Side-chain swaps in a minibinder for a Chloroflexota nucleotidyltransferase domain

A binder at this site had to cover greasy side chains while also satisfying the acidic groups and backbone atoms around them, since burying a polar group without a partner costs energy. The target was a nucleotidyltransferase domain-containing protein from Chloroflexota, and the starting design was a 65-residue minibinder. All structures here were modeled, so every effect on binding should be read as a prediction, not a measurement.

Target sequence: MNNKLRKAKLDAQDTRIARRFKKKLRQRLEILSLTVFGSRARGDASPESDMDVFIEVPVLTPDVRTAISEAAWEVSLDSGVVVSTIVTTPDEIRDGPMGANPLLISIEREGVPV

Starting binder: SLEEELEKALRLFKKMLRKYREFQEAVKRGFPLPPSEVEQIEENYRRMIERAKEYIEEKEEELEQ

A model of the two together, with the target as the first chain:
């Protein structure tokens, strides 16, 4: 129990959910990366936990936001797992507030790239 | 079935409402994200909750037929 270190991989069901989400996204827009983080990446999730997904896109426009939201809705409904997203760009990481965000430390430490 | 689809949507809707409330409470306690990212997360919850309401209404109408 207490000696289970953070898991560097998702279980089979979470892997299928994340890959389906990535596929739906790539049908609608270019993505640079998709990384699951949070409790499902750490291995301490309950069945009720969100799937927290960090998405990097080249440019973030209203159309890109809508496409991400639609894909997240579709996967959430199909799987019963709420897909919760944080979306960023290389510019926001380099020059914006995202670059100082403690979330990036968590993703580097515990994130599972998909 | 329509009943199964409605049940799934209702469970998802309730879960989204709970998660939104939990996020709002975390923000009050000093959630460590810049205001623009907090706004993004709140807007995502609002959009998902509205989509769930619309879907549930549609399925309820279909069941009435």

At the outset, the binder's first helix laid Leu12 and Met16 against the target's Trp73, while Lys15 and Arg18 paired with the target's Glu48. The second helix hydrogen-bonded to the backbone of a target strand through Gln40 and Asn44, then met Trp73 with Arg51, Ala52 and Tyr55. Each candidate carried one or two swaps in the binder and was compared with the template, meaning the best design up to that point.

Candidate 1. Changing Glu37 to Arg and Arg51 to Pro, both in the second helix, was predicted to be very harmful. Glu37 had rested on the target's Met98, and Arg51 had formed a salt bridge with its Glu70 while lying against Trp73. The candidate could not be placed reliably on the target. Proline disrupts helices and was a plausible cause, but the charge reversal at position 37 may also have mattered.

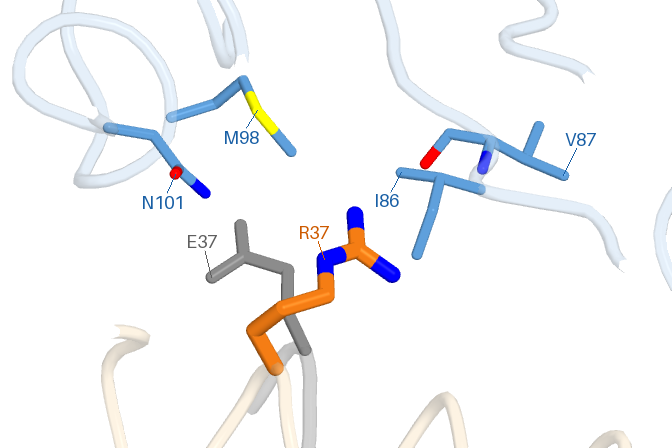
Glu37 to Arg, laid onto the earlier pose near the target's Ile86, Val87, Met98 and Asn101, with the old side chain gray, the new one orange and target residues blue. These views use one predicted model apiece and draw its polar contacts as dashes; the text goes by what most predictions agree on, which may be fewer bonds.

Candidate 2. Met48 to Asn, in the second helix, was far inferior by the score. Methionine had packed against the target's Ala72, whereas asparagine made a hydrogen bond to its Ser69. One new bond probably could not repay the cost of putting a short, polar amide in a largely nonpolar spot.

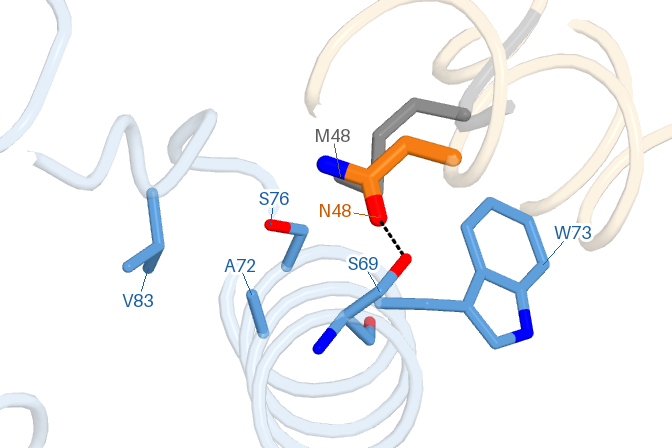
Met48 to Asn, with the target's Ser69, Ala72, Trp73, Ser76 and Val83.

Candidate 3. Ala52 to Thr, also in the second helix, was far superior by the score and became the template. Alanine had simply touched the target's Trp73, but threonine hydrogen-bonded to it. Tryptophan's ring NH can donate to a hydroxyl, which may explain the gain. Elsewhere, the binder's Lys8 gained a salt bridge to the target's Asp78 and Glu37 a hydrogen bond to its Asn101. The binder's Leu12 and Met16 lost their packing on Trp73, and Pro34 left the target's Pro97.

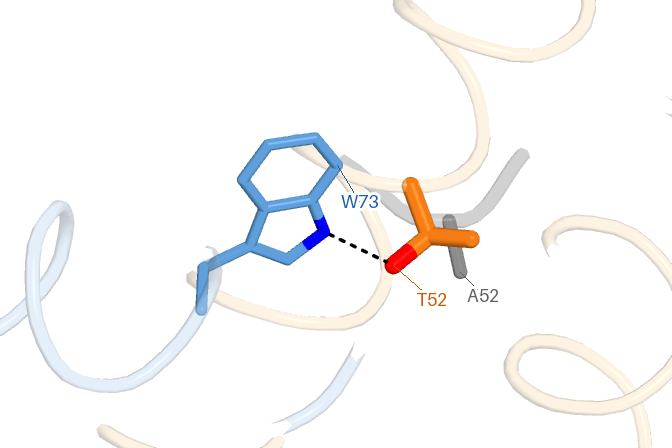
Ala52 to Thr, beside the target's Trp73.

Candidate 4. Met48 to Leu was predicted to be harmless but no real help, so it was not kept. In this template methionine only grazed the target, whereas leucine packed against Ala72 and Trp73. However, the salt bridges from the binder's Lys8 and Lys19 to the target's Asp78 and Asp50 disappeared, perhaps offsetting the closer fit. Unlike asparagine, leucine preserved the position's nonpolar character.

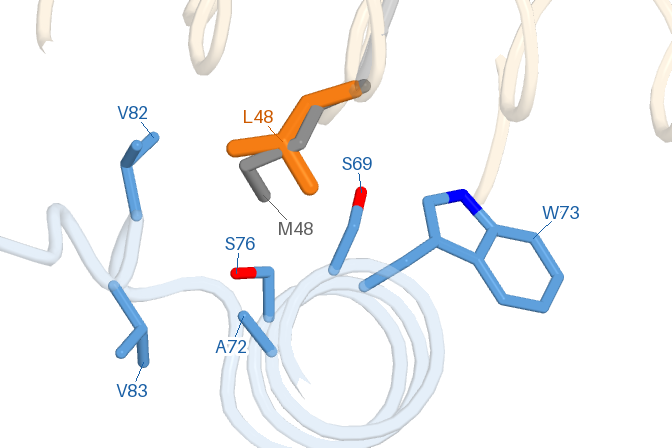
Met48 to Leu, with the target's Ala72, Trp73, Ser76 and Val82.

Candidate 5. Pairing Met16 to Leu with Met48 to Leu was predicted to be helpful, and both swaps entered the template. In the first helix, Leu16 settled against the target's Val82, which methionine had only brushed, while Leu48 packed on Trp73. Leucine is branched and less flexible than methionine, so it may have filled these spaces at less cost. Since Leu48 alone had made no difference, the gain appeared to need Leu16, either by itself or in combination.

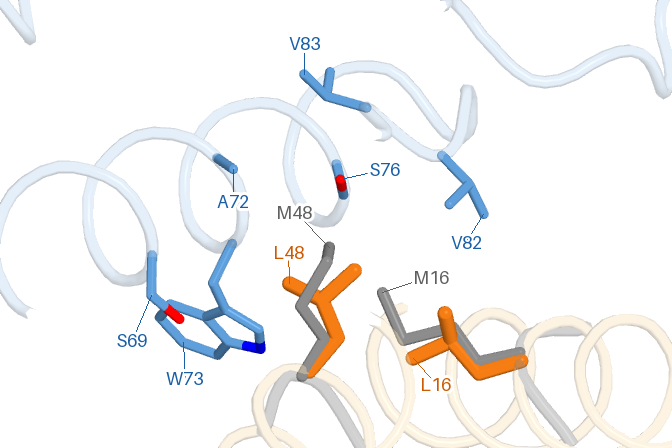
Met48 to Leu and Met16 to Leu, with the target's Ala72, Trp73, Ser76 and Val82.

Candidate 6. With Arg18 to Tyr and Lys19 to Glu in the first helix, the design was inferior by the score. Arg18 had formed a salt bridge with the target's Glu48, and Lys19 had bonded to that residue's backbone and paired with Asp50. Tyrosine found no lasting partner, glutamate put a negative charge beside Asp50, and the binder shifted. The acidic loop seemed to prefer positive neighbors, although the two swaps could not be weighed separately.

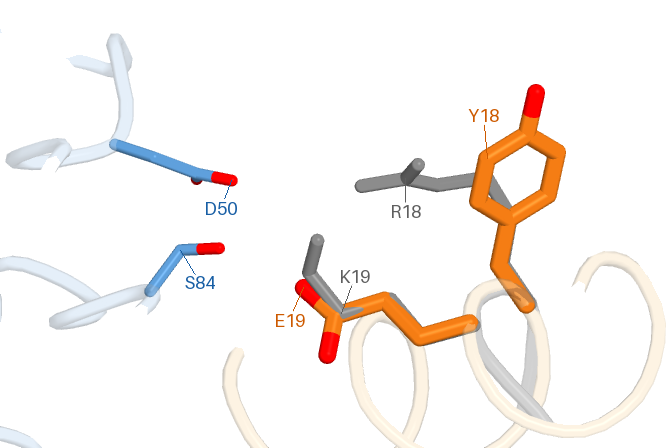
Lys19 to Glu and Arg18 to Tyr, with the old binder laid onto the new pose and the target's Asp50 and Ser84 drawn.

Candidate 7. The combination of Gln40 to Ile and Thr52 to Ile was predicted to be very harmful. Gln40 had packed on the target's Ile86 and hydrogen-bonded to the backbone of Val87, while Thr52 had bonded to Trp73. An isoleucine side chain can make neither bond, and the model gave no trustworthy arrangement of the complex. Losing two polar anchors on the second helix at once was a likely explanation.

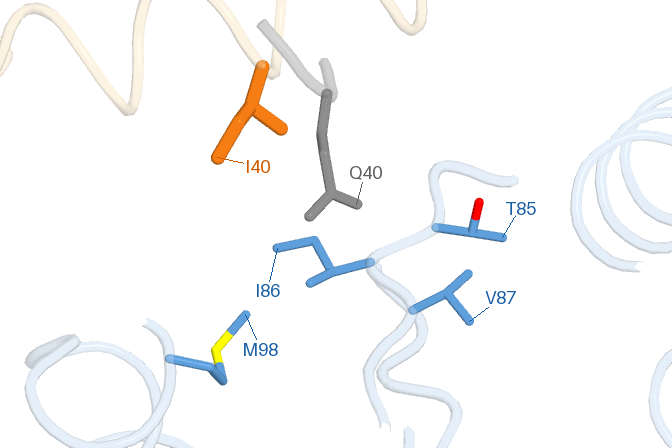
Gln40 to Ile, near the target's Thr85, Ile86, Val87 and Met98.

Candidate 8. Swapping Lys8 to Ile and Leu12 to Arg in the first helix left the design inferior by the score. Isoleucine gave up the salt bridge to the target's Asp78 and scarcely reached Leu77. Leu12 had rested on the target's Ser76 and Leu77; arginine touched Leu77 and Gly80 and bonded to the Leu77 backbone. The binder's Lys15 also lost its packing on Val82. A charged group may have suited this greasy patch poorly, but either swap could have been responsible.

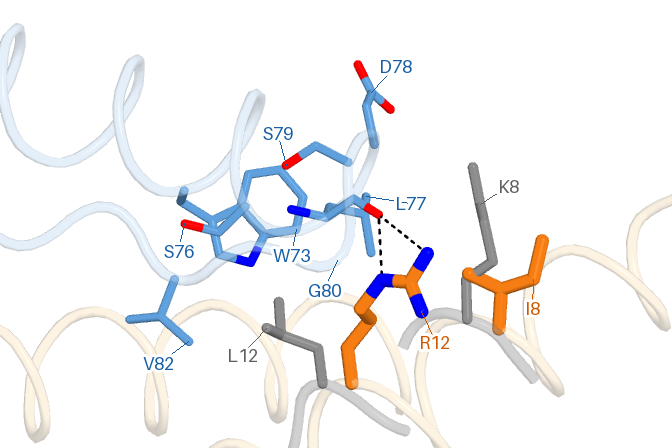
Leu12 to Arg and Lys8 to Ile, with the target's Ser76, Leu77, Asp78 and Gly80.

Candidate 9. Leu12 to Tyr together with Arg51 to Trp was far inferior by the score. Both rings touched more of the target, with Tyr12 adding Trp73 and Val82, and Trp51 spreading across Thr66, Ser69, Glu70 and Trp73. Yet the salt bridge to Glu70 was gone, the binder moved, and its Leu16 came away from Val82. The extra bulk may have displaced contacts that already fitted well.

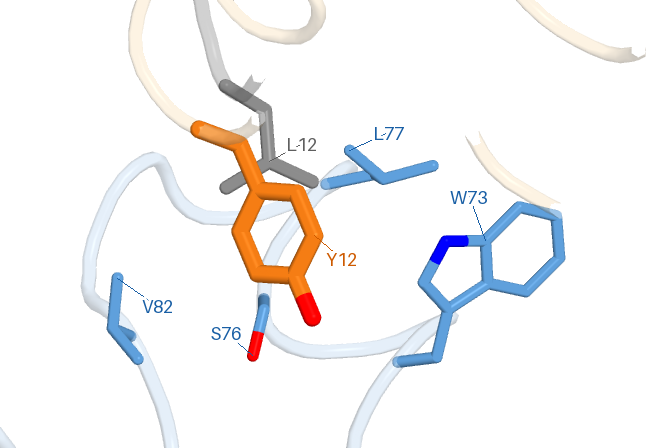
Leu12 to Tyr, with the target's Trp73, Ser76, Leu77 and Val82.

Candidate 10. Glu43 to Asn and Arg47 to Phe, both in the second helix, were predicted to be helpful together and were carried forward. Position 43 had no steady contact before or after. Arg47 had only skimmed the target's Arg65, Thr66 and Ser69, whereas phenylalanine lay against Ser69 and Glu70. The binder's Pro34 and Glu37 also gained packing on the target's Asn101 and Ile86, respectively. A flat ring covering the target helix was the more visible explanation, but neither swap was tested alone.

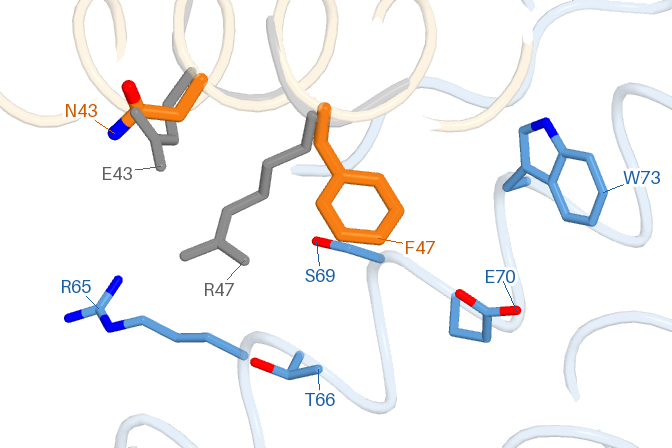
Arg47 to Phe and Glu43 to Asn, with the target's Arg65, Thr66, Ser69 and Glu70.

Candidate 11. Introducing Ala9 to Ile and Arg51 to Lys was predicted to be very harmful. In the first helix, Ile9 packed on the target's Leu77, which alanine had hardly reached. Lys51 stayed against Trp73 but lost the salt bridge to Glu70, despite keeping a positive charge. Arginine's longer reach and forked tip may have been needed, though isoleucine, a poorer helix former than alanine, could have shared the blame.

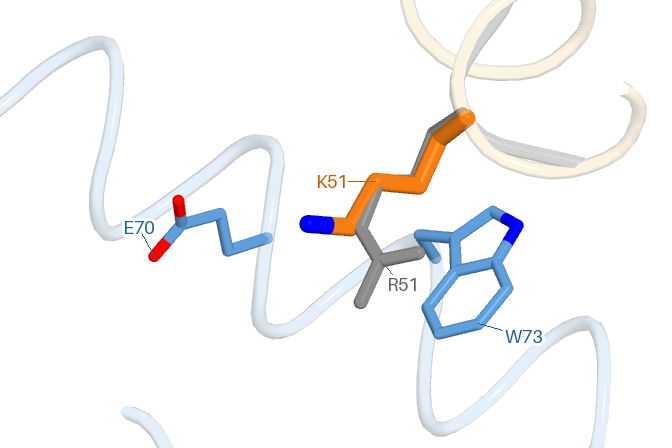
Arg51 to Lys, beside the target's Glu70 and Trp73.

Candidate 12. Phe31 to Leu with Asn44 to Gly came out about level by the score, and the template stood. Position 31, in the binder's loop, had no steady contact with either side chain. Glycine removed Asn44's hydrogen bond to the backbone of the target's Thr85. That bond was apparently dispensable here, and the contacts did not show why.

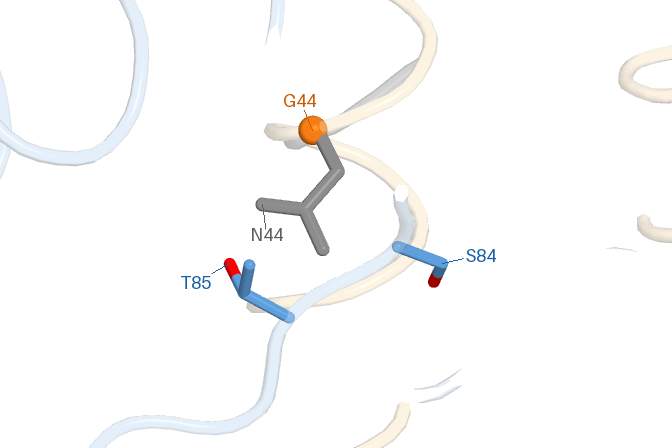
Asn44 to Gly, near the target's Ser84 and Thr85.

Candidate 13. On its own, Thr52 to Ile was inferior by the score. Isoleucine still packed on the target's Trp73 but could not hydrogen-bond to it. Threonine had now outperformed both a smaller and a larger nonpolar residue, suggesting that its hydroxyl mattered. The drop was milder than in candidate 7, hinting that the Gln40 swap had added to that loss, although the templates differed.

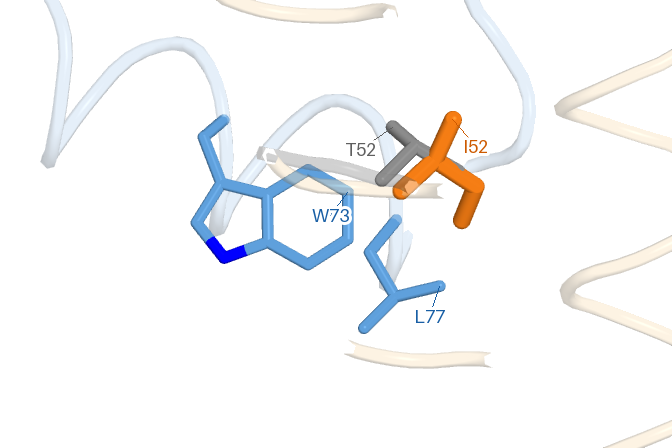
Thr52 to Ile, with the target's Trp73 and Leu77.

Candidate 14. Lys8 to Arg was predicted to be harmless, with no gain to justify keeping it. Lysine's salt bridge to the target's Asp78 gave way to glancing contacts with Leu77 and Asp78. This particular bridge therefore seemed unnecessary, at least while a positive charge remained nearby.

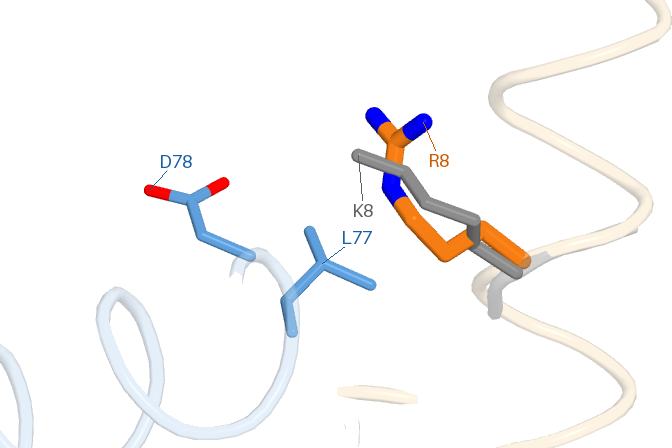
Lys8 to Arg, near the target's Leu77 and Asp78.

Candidate 15. A design carrying Lys8 to Pro and Tyr45 to Phe was predicted to be harmful to binding. Proline lost the bridge to the target's Asp78 and may have strained the first helix. In the second helix, phenylalanine lacked the hydroxyl through which Tyr45 had bonded to the target's Asp50. A new hydrogen bond from the binder's Asn44 to Thr85 did not make up the difference, and the loss could not be assigned to one swap.

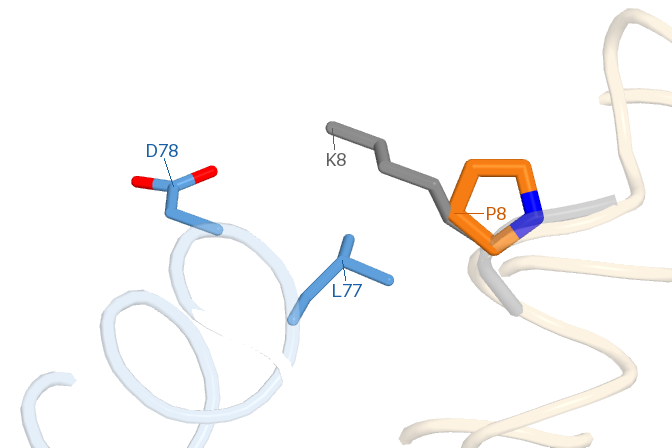
Lys8 to Pro, near the target's Leu77 and Asp78.

Candidate 16. Lys8 to Ile combined with Arg51 to Leu was inferior by the score. Ile8 again made only faint contact with the target's Leu77, and Leu51 packed on Glu70 and Trp73 without pairing with the acid. Two salt bridges were lost, and nonpolar contact apparently could not replace them.

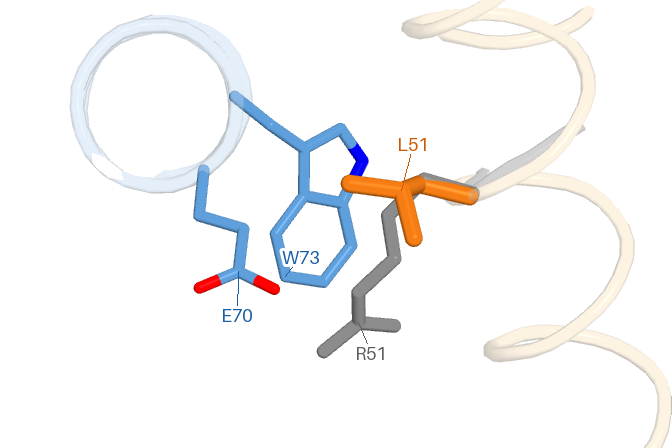
Arg51 to Leu, beside the target's Glu70 and Trp73.

The best design overall was candidate 10, which carried Met16 to Leu, Glu43 to Asn, Arg47 to Phe, Met48 to Leu and Ala52 to Thr. It was far superior to the starting design by the score, and its interface was modeled with confidence.

Final binder: SLEEELEKALRLFKKLLRKYREFQEAVKRGFPLPPSEVEQIENNYRFLIERTKEYIEEKEEELEQ

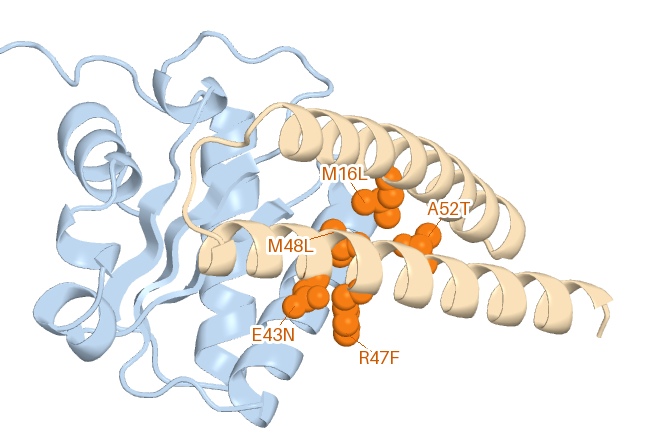
The whole final complex, with the target pale blue, the binder pale orange and side chains that differ from the start as orange spheres.

The predictions favored a binder that surrounded the target's Trp73 with mixed chemistry: a small hydroxyl-bearing residue at position 52, a nonpolar one at 48, and an arginine at 51 that also reached Glu70. Tyr55, never varied, completed that group. Leucines at binder positions 12 and 16 covered the target's Leu77 and Val82, and Phe47, adopted alongside Asn43, covered Ser69 and Glu70. The evidence was clearest for positions 48 and 52, where swaps were tested singly.

Around this center, the predictions favored positive side chains at binder positions 8, 18 and 19 facing the target's acids, and hydrogen-bonding ones at 40 and 45 for its Val87 backbone and Asp50, though this rested mostly on paired swaps. They argued against a polar amide at 48, a negative charge beside Asp50, prolines within the helices, large rings at 12 and 51 together, and trading the polar anchors at 51 and 52 for purely greasy contact.